A nanobody against a phosphatase-like domain

The surface this nanobody covers is made of a short loop and parts of two neighbouring helices, with greasy side chains lying beside polar and charged ones. It belongs to the phosphatase-like domain of a beta-lactamase hydrolase-like protein from Hyphomicrobiales. Every structure and outcome here is a computed prediction, plausible but unmeasured.

Target sequence: MNINRIADDFAVSPQISPEDVAAVKAAGYKSIICNRPDGEDMGQPEAEIIARAAEAAGLPFRHIPVVSGNITMNDLTDMAAALKELPGPVFAYCRSGGRCTNLYGAIRDRGL

Starting nanobody: EVQLVESGGGLVQAGGSLRLSCVASGINYVIIEQAWYRQPPGNERDWVATIKFSSTKYADSVKGRFTVSRDNAKNTLYLQMNSLEPEDTATYYCWDKQADIWGQGTLVTVSS

Numbering is sequential along each chain, with no antibody scheme. At the start, the binder's CDR1 meets the target's Ile71 and its neighbours, CDR2 faces the helix carrying Asn102, and the framework reaches Asp109 and Arg110. Each round mutates the parent sequence, the best design so far, and is compared with it. All mutations are in the binder.

Could K52N cost the binder some of its grip on the target? Yes, the predicted grip loosens sharply. Lys52 in CDR2 hydrogen-bonds to the target's Asn102. Asparagine can also donate a hydrogen bond, but may be too short to reach. The variant has no reliable placement, and the parent stays.

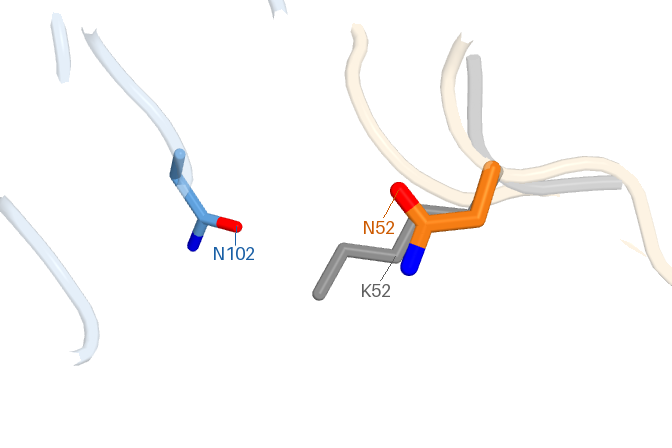
K52N beside the target's Asn102, with the old side chain gray, the new one orange and target residues blue. Each close-up shows one of several predicted models, with close polar atoms joined by dashes; the text counts only contacts that most of the models share.

Is there any binding benefit from I31L with F53I? None; the pair is a large predicted liability. Ile31 in CDR1 only grazes the target's Arg110, whereas Phe53 in CDR2 lies across its Asn102, Gly105, Ala106 and Asp109. Branched isoleucine may fit poorly where a flat ring sat, but the variant's position is uncertain and either mutation could be responsible.

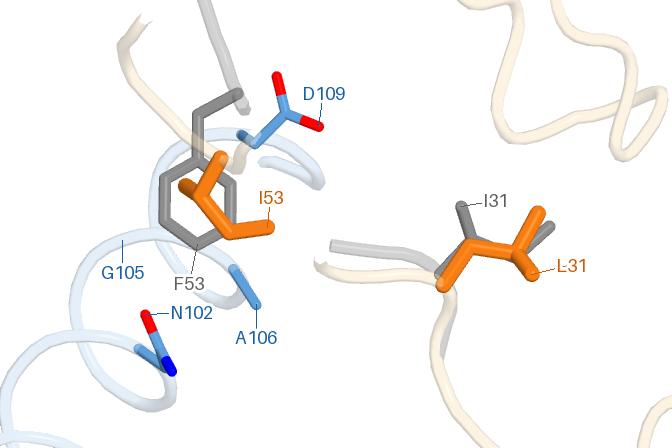
F53I and I31L with the target's Asn102, Gly105, Ala106 and Asp109.

Does F53L damage binding? It doesn't; predicted binding is about level, and the parent is retained. Leucine still covers the target's Gly105 and Ala106, but no longer Asn102 or Asp109. The binder also loses Lys52's hydrogen bond to Asn102, and both Arg70's salt bridge and Asn72's hydrogen bond to Asp109. Covering the two small residues may matter more than those polar links.

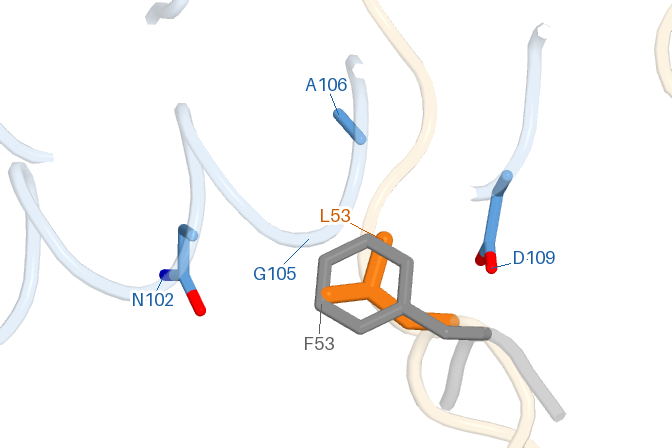
F53L against the target's Asn102, Gly105, Ala106 and Asp109.

Could V30W with F53S weaken the binder's hold? Yes, the modelled hold is far weaker. Val30 in CDR1 makes a backbone-to-backbone hydrogen bond with the target's Ile71 and nestles against Ile71, Thr72, Met73 and Leu76. Tryptophan may crowd that hydrophobic patch while serine removes the ring at 53, though no dependable pose shows this.

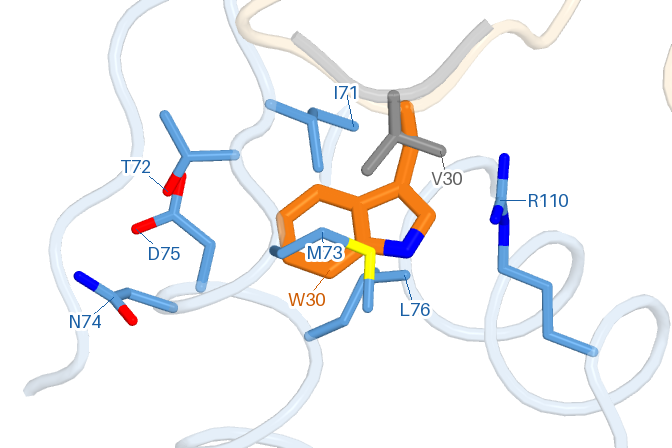
V30W, laid onto the parent's pose, near the target's Ile71, Met73 and Leu76.

Is anything gained from F53S alone? No, it is a predicted liability. Of the target residues under the binder's Phe53, serine touches only Gly105, so the helix probably needs more nonpolar cover. The setback is smaller than in the previous round, suggesting that tryptophan added harm of its own.

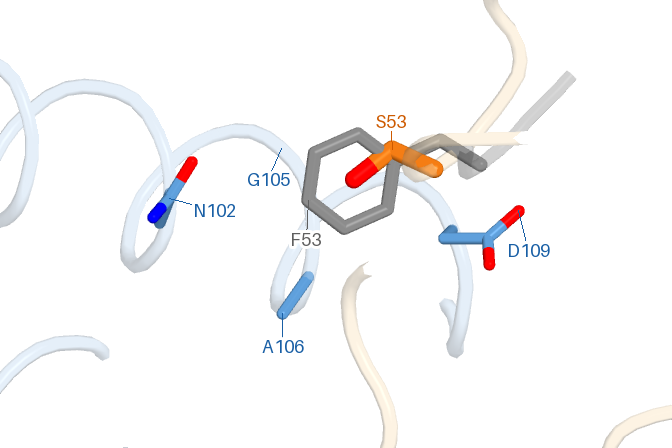
F53S facing the target's Asn102, Gly105, Ala106 and Asp109.

Do Y29H and F53Y harm binding? They don't; computed binding is stable, and neither is carried forward. In CDR1, Tyr29 brushes the target's Asn70 and Ile71, while histidine rests on Asn70. Tyr53 hydrogen-bonds to the target's Asn102 side chain and the backbone of Thr101 and Asn102. It keeps packing on Asn102 and Gly105 but leaves Ala106 and Asp109, and Lys52's bond disappears. Gains and losses seem to cancel.

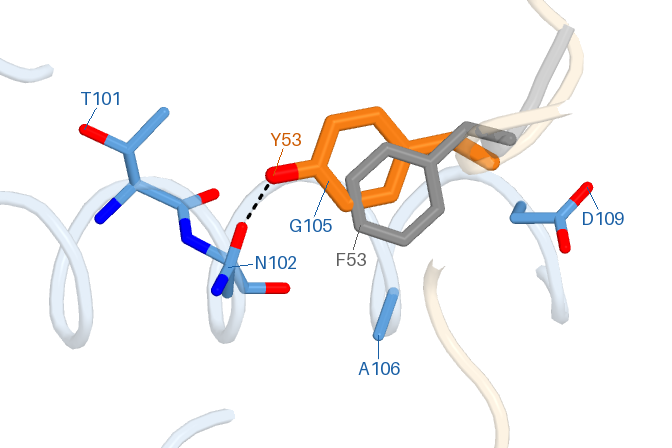
F53Y with the target's Thr101, Asn102, Gly105, Ala106 and Asp109.

Could Y29D with V30I cost some grip? Yes, the expected grip loosens. Aspartate puts a short, negative side chain where tyrosine skimmed the target's Asn70 and Ile71, and isoleucine adds a carbon against the hydrophobic patch. With no clear binding arrangement, the blame cannot be divided.

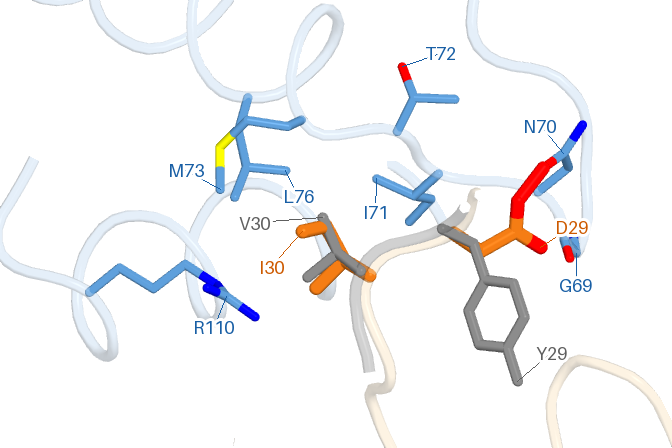
V30I and Y29D near the target's Asn70, Ile71, Met73 and Leu76.

Is there any benefit from Y29G with K52Y? None; predicted binding falls. Glycine strips the side chain beside the target's loop and may make CDR1 floppier, while tyrosine replaces the flexible lysine that reaches the target's Asn102 with a stiff ring. Either could matter, and the variant's placement is unresolved.

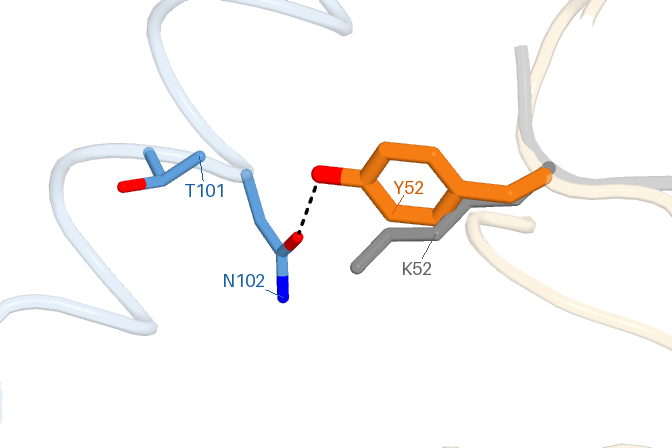
K52Y beside the target's Thr101 and Asn102.

Do V30E and I31Y damage binding? They do; modelled binding suffers badly. Glutamate brings a charge to the target's Ile71, Met73 and Leu76, where shedding its water would be costly, and tyrosine adds bulk near its Arg110. The charge is a plausible culprit, but it is not tested alone and no trustworthy pose emerges.

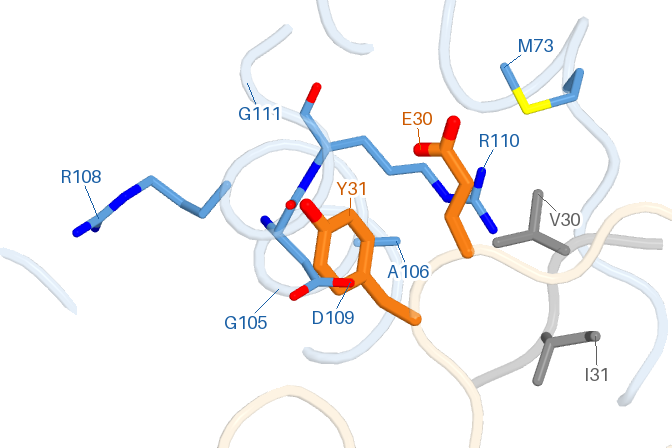
V30E and I31Y, laid onto the parent's pose, near the target's Met73, Asp109 and Arg110.

Could Y29F with V30A loosen the binder's grip? Yes, the predicted grip slackens. Phenylalanine removes only a hydroxyl from a residue that hardly meets the target. Alanine gives up two methyl groups facing the target's hydrophobic patch and may leave a gap. That seems the likelier cause, though the variant cannot be placed with confidence.

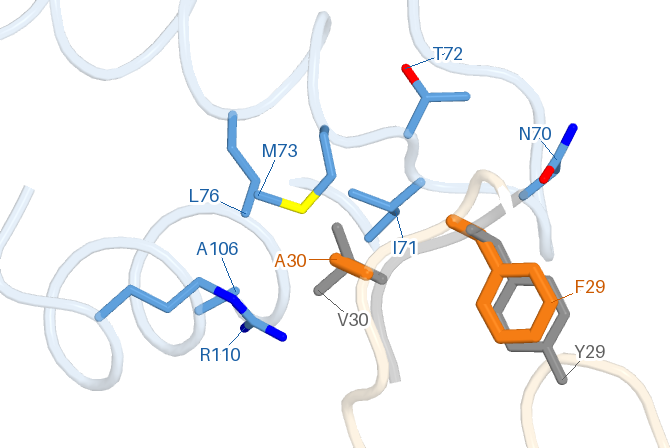
V30A and Y29F with the target's Asn70, Ile71, Met73 and Leu76.

Does F53R bring any benefit? None; it is a severe liability in the prediction. Arginine could in principle pair with the target's Asp109, but no settled complex appears. A flexible, charged side chain is probably a poor substitute for a ring lying over the target's Gly105 and Ala106.

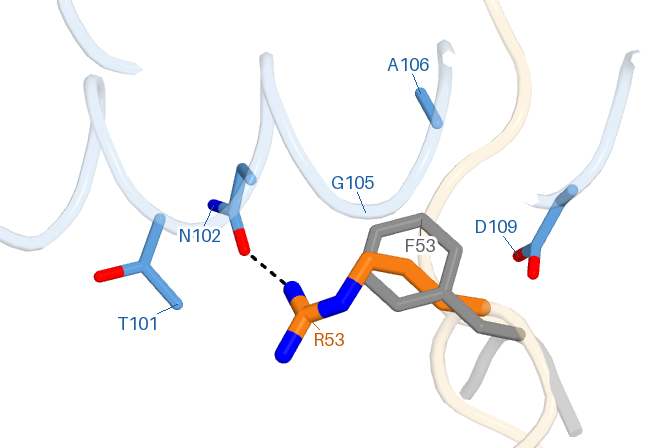
F53R near the target's Asn102, Gly105, Ala106 and Asp109.

Do Y29R and Q98T impair binding? They don't; predicted binding improves, and both enter the parent sequence. Arg29 lies against the target's Asn70, which tyrosine only skimmed. In CDR3, Thr98 packs against the target's Gly69, where glutamine made glancing contact. Long arginine and compact threonine may together fit this loop more closely, but their shares are unknown.

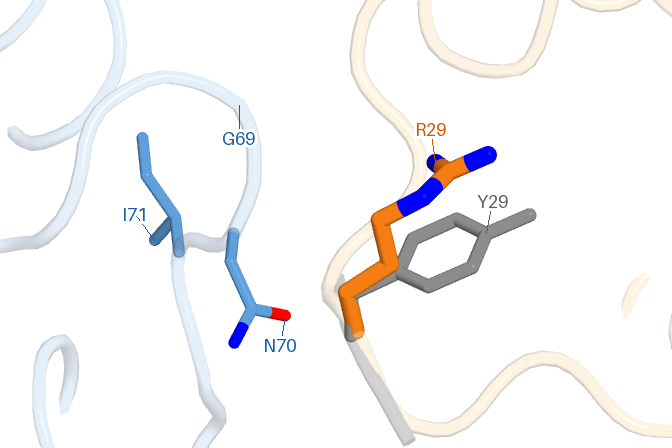
Y29R beside the target's Gly69, Asn70 and Ile71.

Could N28E with V30I cost the binder some grip? No, the modelled grip tightens, and both are carried forward. In CDR1, Asn28 has no steady contact, and Glu28 just grazes the target's Thr72. Ile30 keeps the backbone bond to Ile71 and the packing on Ile71, Met73 and Leu76, while leaving Thr72. It may fill the patch better, though Glu28 could contribute. V30I fared worse alongside Y29D, so its context evidently matters.

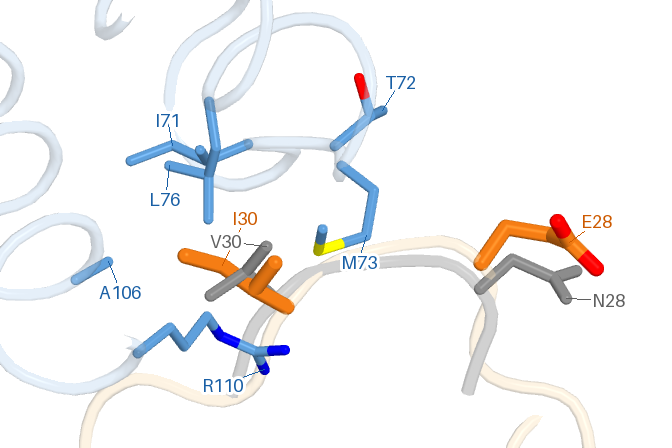
V30I and N28E with the target's Ile71, Thr72, Met73 and Leu76.

Is there any gain from I30L with F53G? None; predicted binding drops steeply. Leucine matches isoleucine in size but presents a different shape to the target's hydrophobic patch, and glycine removes all side-chain cover from its Gly105 and Ala106. The lost ring might suffice to explain this, so the poorly defined complex says little about leucine.

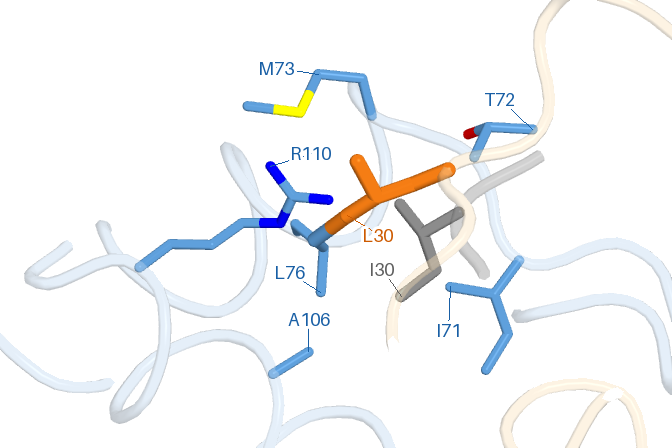
I30L near the target's Ile71, Met73 and Leu76.

Does A99G hurt binding? It doesn't; computed binding improves, and Gly99 joins the parent sequence. Neither alanine nor glycine at this CDR3 position touches the target steadily, so contacts do not explain the gain. Glycine's backbone freedom may help the loop settle beside the binder's Thr98.

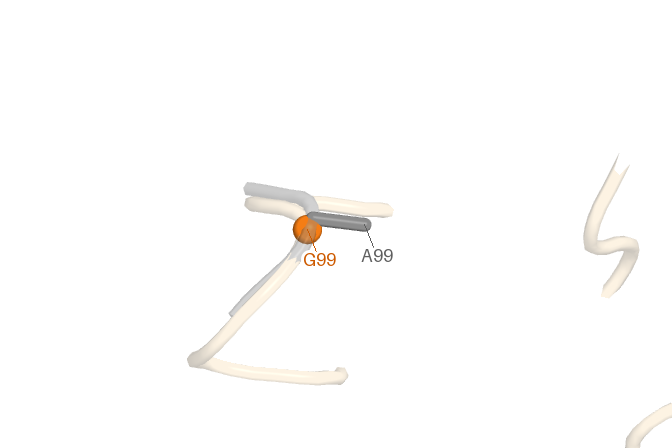
A99G, with no target residue close enough to be drawn.

Could I30K with F53M weaken the grip? Yes, the expected grip is much looser. Lysine brings a charge to the target's Ile71, Met73 and Leu76, while methionine offers the helix around Gly105 a flexible chain in place of a ring. Burying the charge seems the greater risk, but the pose is doubtful and neither mutation is isolated.

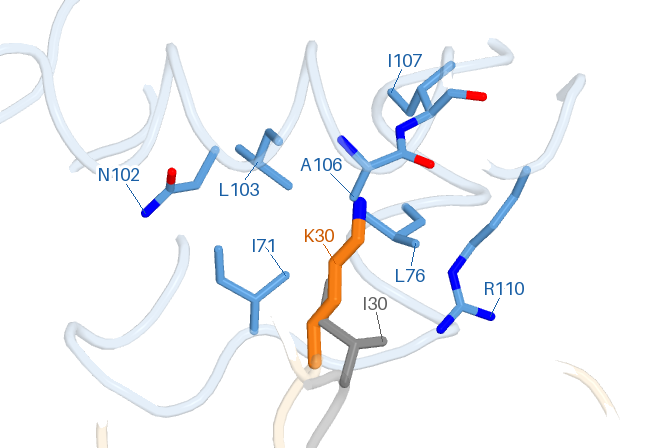
I30K, laid onto the parent's pose, near the target's Ile71, Leu76 and Ala106.

Is there any benefit from K52G with S54D? None; the pair is a major predicted liability. Gly52 loses the hydrogen bond to the target's Asn102. Its CDR2 neighbour Ser54 brushes the target's Asp109, whereas Asp54 makes no lasting contact, perhaps because like charges repel. The binder's Asn72 also comes away from Arg110. Either mutation could unsettle CDR2.

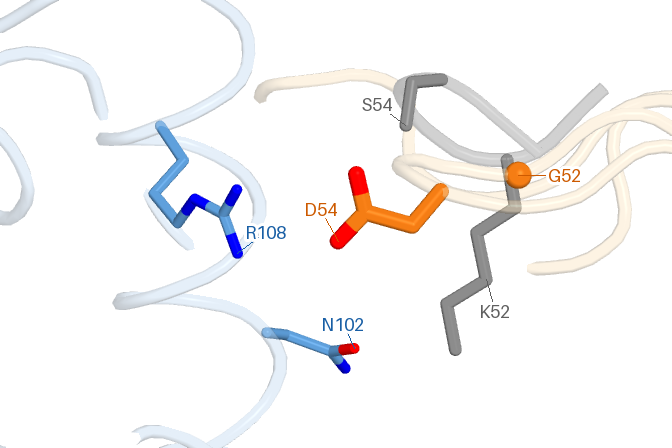
K52G and S54D with the target's Asn102 and Arg108.

Do R29F and F53I damage binding? They do; predicted binding suffers greatly, with no convincing pose. The binder gives up the arginine resting on the target's Asn70 and the ring over its helix. F53I again accompanies a large loss, which hints that branching next to the backbone is unsuitable here, although it is never tried alone.

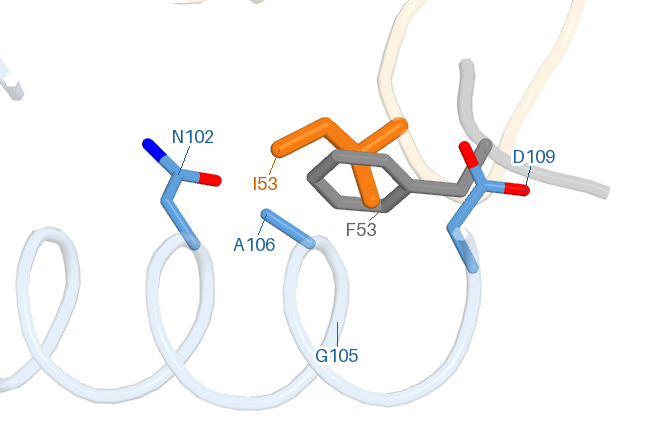
F53I against the target's Asn102, Gly105, Ala106 and Asp109.

Could I30S with F53I cost the binder some of its hold? Yes, the modelled hold weakens drastically. Small, polar serine would leave the target's Ile71, Met73 and Leu76 poorly covered, while isoleucine again replaces the ring. Both hydrophobic contacts probably suffer, but the binder's position is too uncertain to tell, and the parent stands.

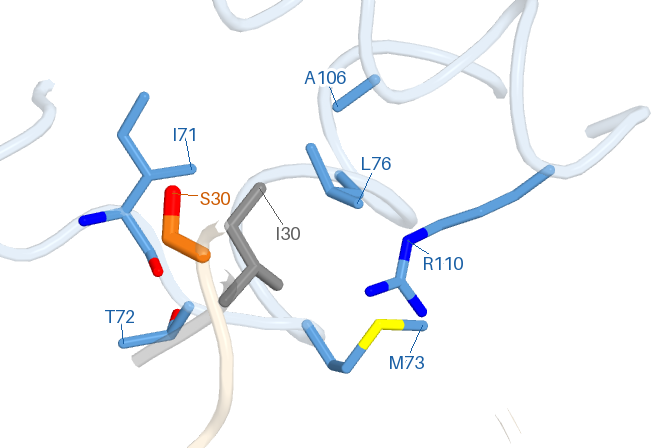
I30S, laid onto the parent's pose, near the target's Ile71, Met73 and Leu76.

The best design carries N28E, Y29R, V30I, Q98T and A99G. It is predicted to bind far better than the start, with a confidently modelled interface.

Final nanobody: EVQLVESGGGLVQAGGSLRLSCVASGIERIIIEQAWYRQPPGNERDWVATIKFSSTKYADSVKGRFTVSRDNAKNTLYLQMNSLEPEDTATYYCWDKTGDIWGQGTLVTVSS

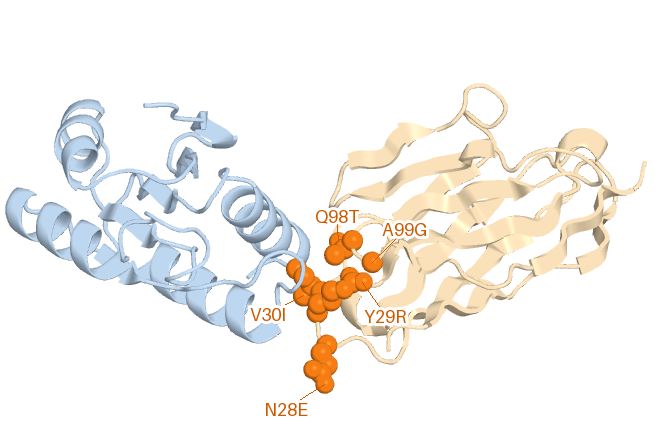
The final complex, with the target pale blue, the binder pale orange and side chains that differ from the start as orange spheres.

The predictions favor two hydrophobic anchors on the binder. Position 30 suits isoleucine or valine, packed against the target's Ile71, Met73 and Leu76 with a backbone bond to Ile71. Position 53 suits phenylalanine across the target's Gly105 and Ala106, with leucine tolerated, as is tyrosine alongside Y29H. Tiny, polar or charged replacements such as serine, glycine, arginine and glutamate at these anchors are best avoided, as are Trp30 and Ile53, though most were tried only in pairs.

Around the anchors, the predictions favor keeping the binder's Lys52 and Ile32 at the target's Asn102, even though the lysine's bond can be lost without harm in some variants, and Asn72 at Asp109 and Arg110. The binder's Arg70 ends up near the like-charged Arg110 without its original salt bridge, so that bridge appears dispensable. At the target's loop, they favor Arg29 on Asn70 and Thr98 on Gly69, supported by Glu28 at the rim and a flexible Gly99.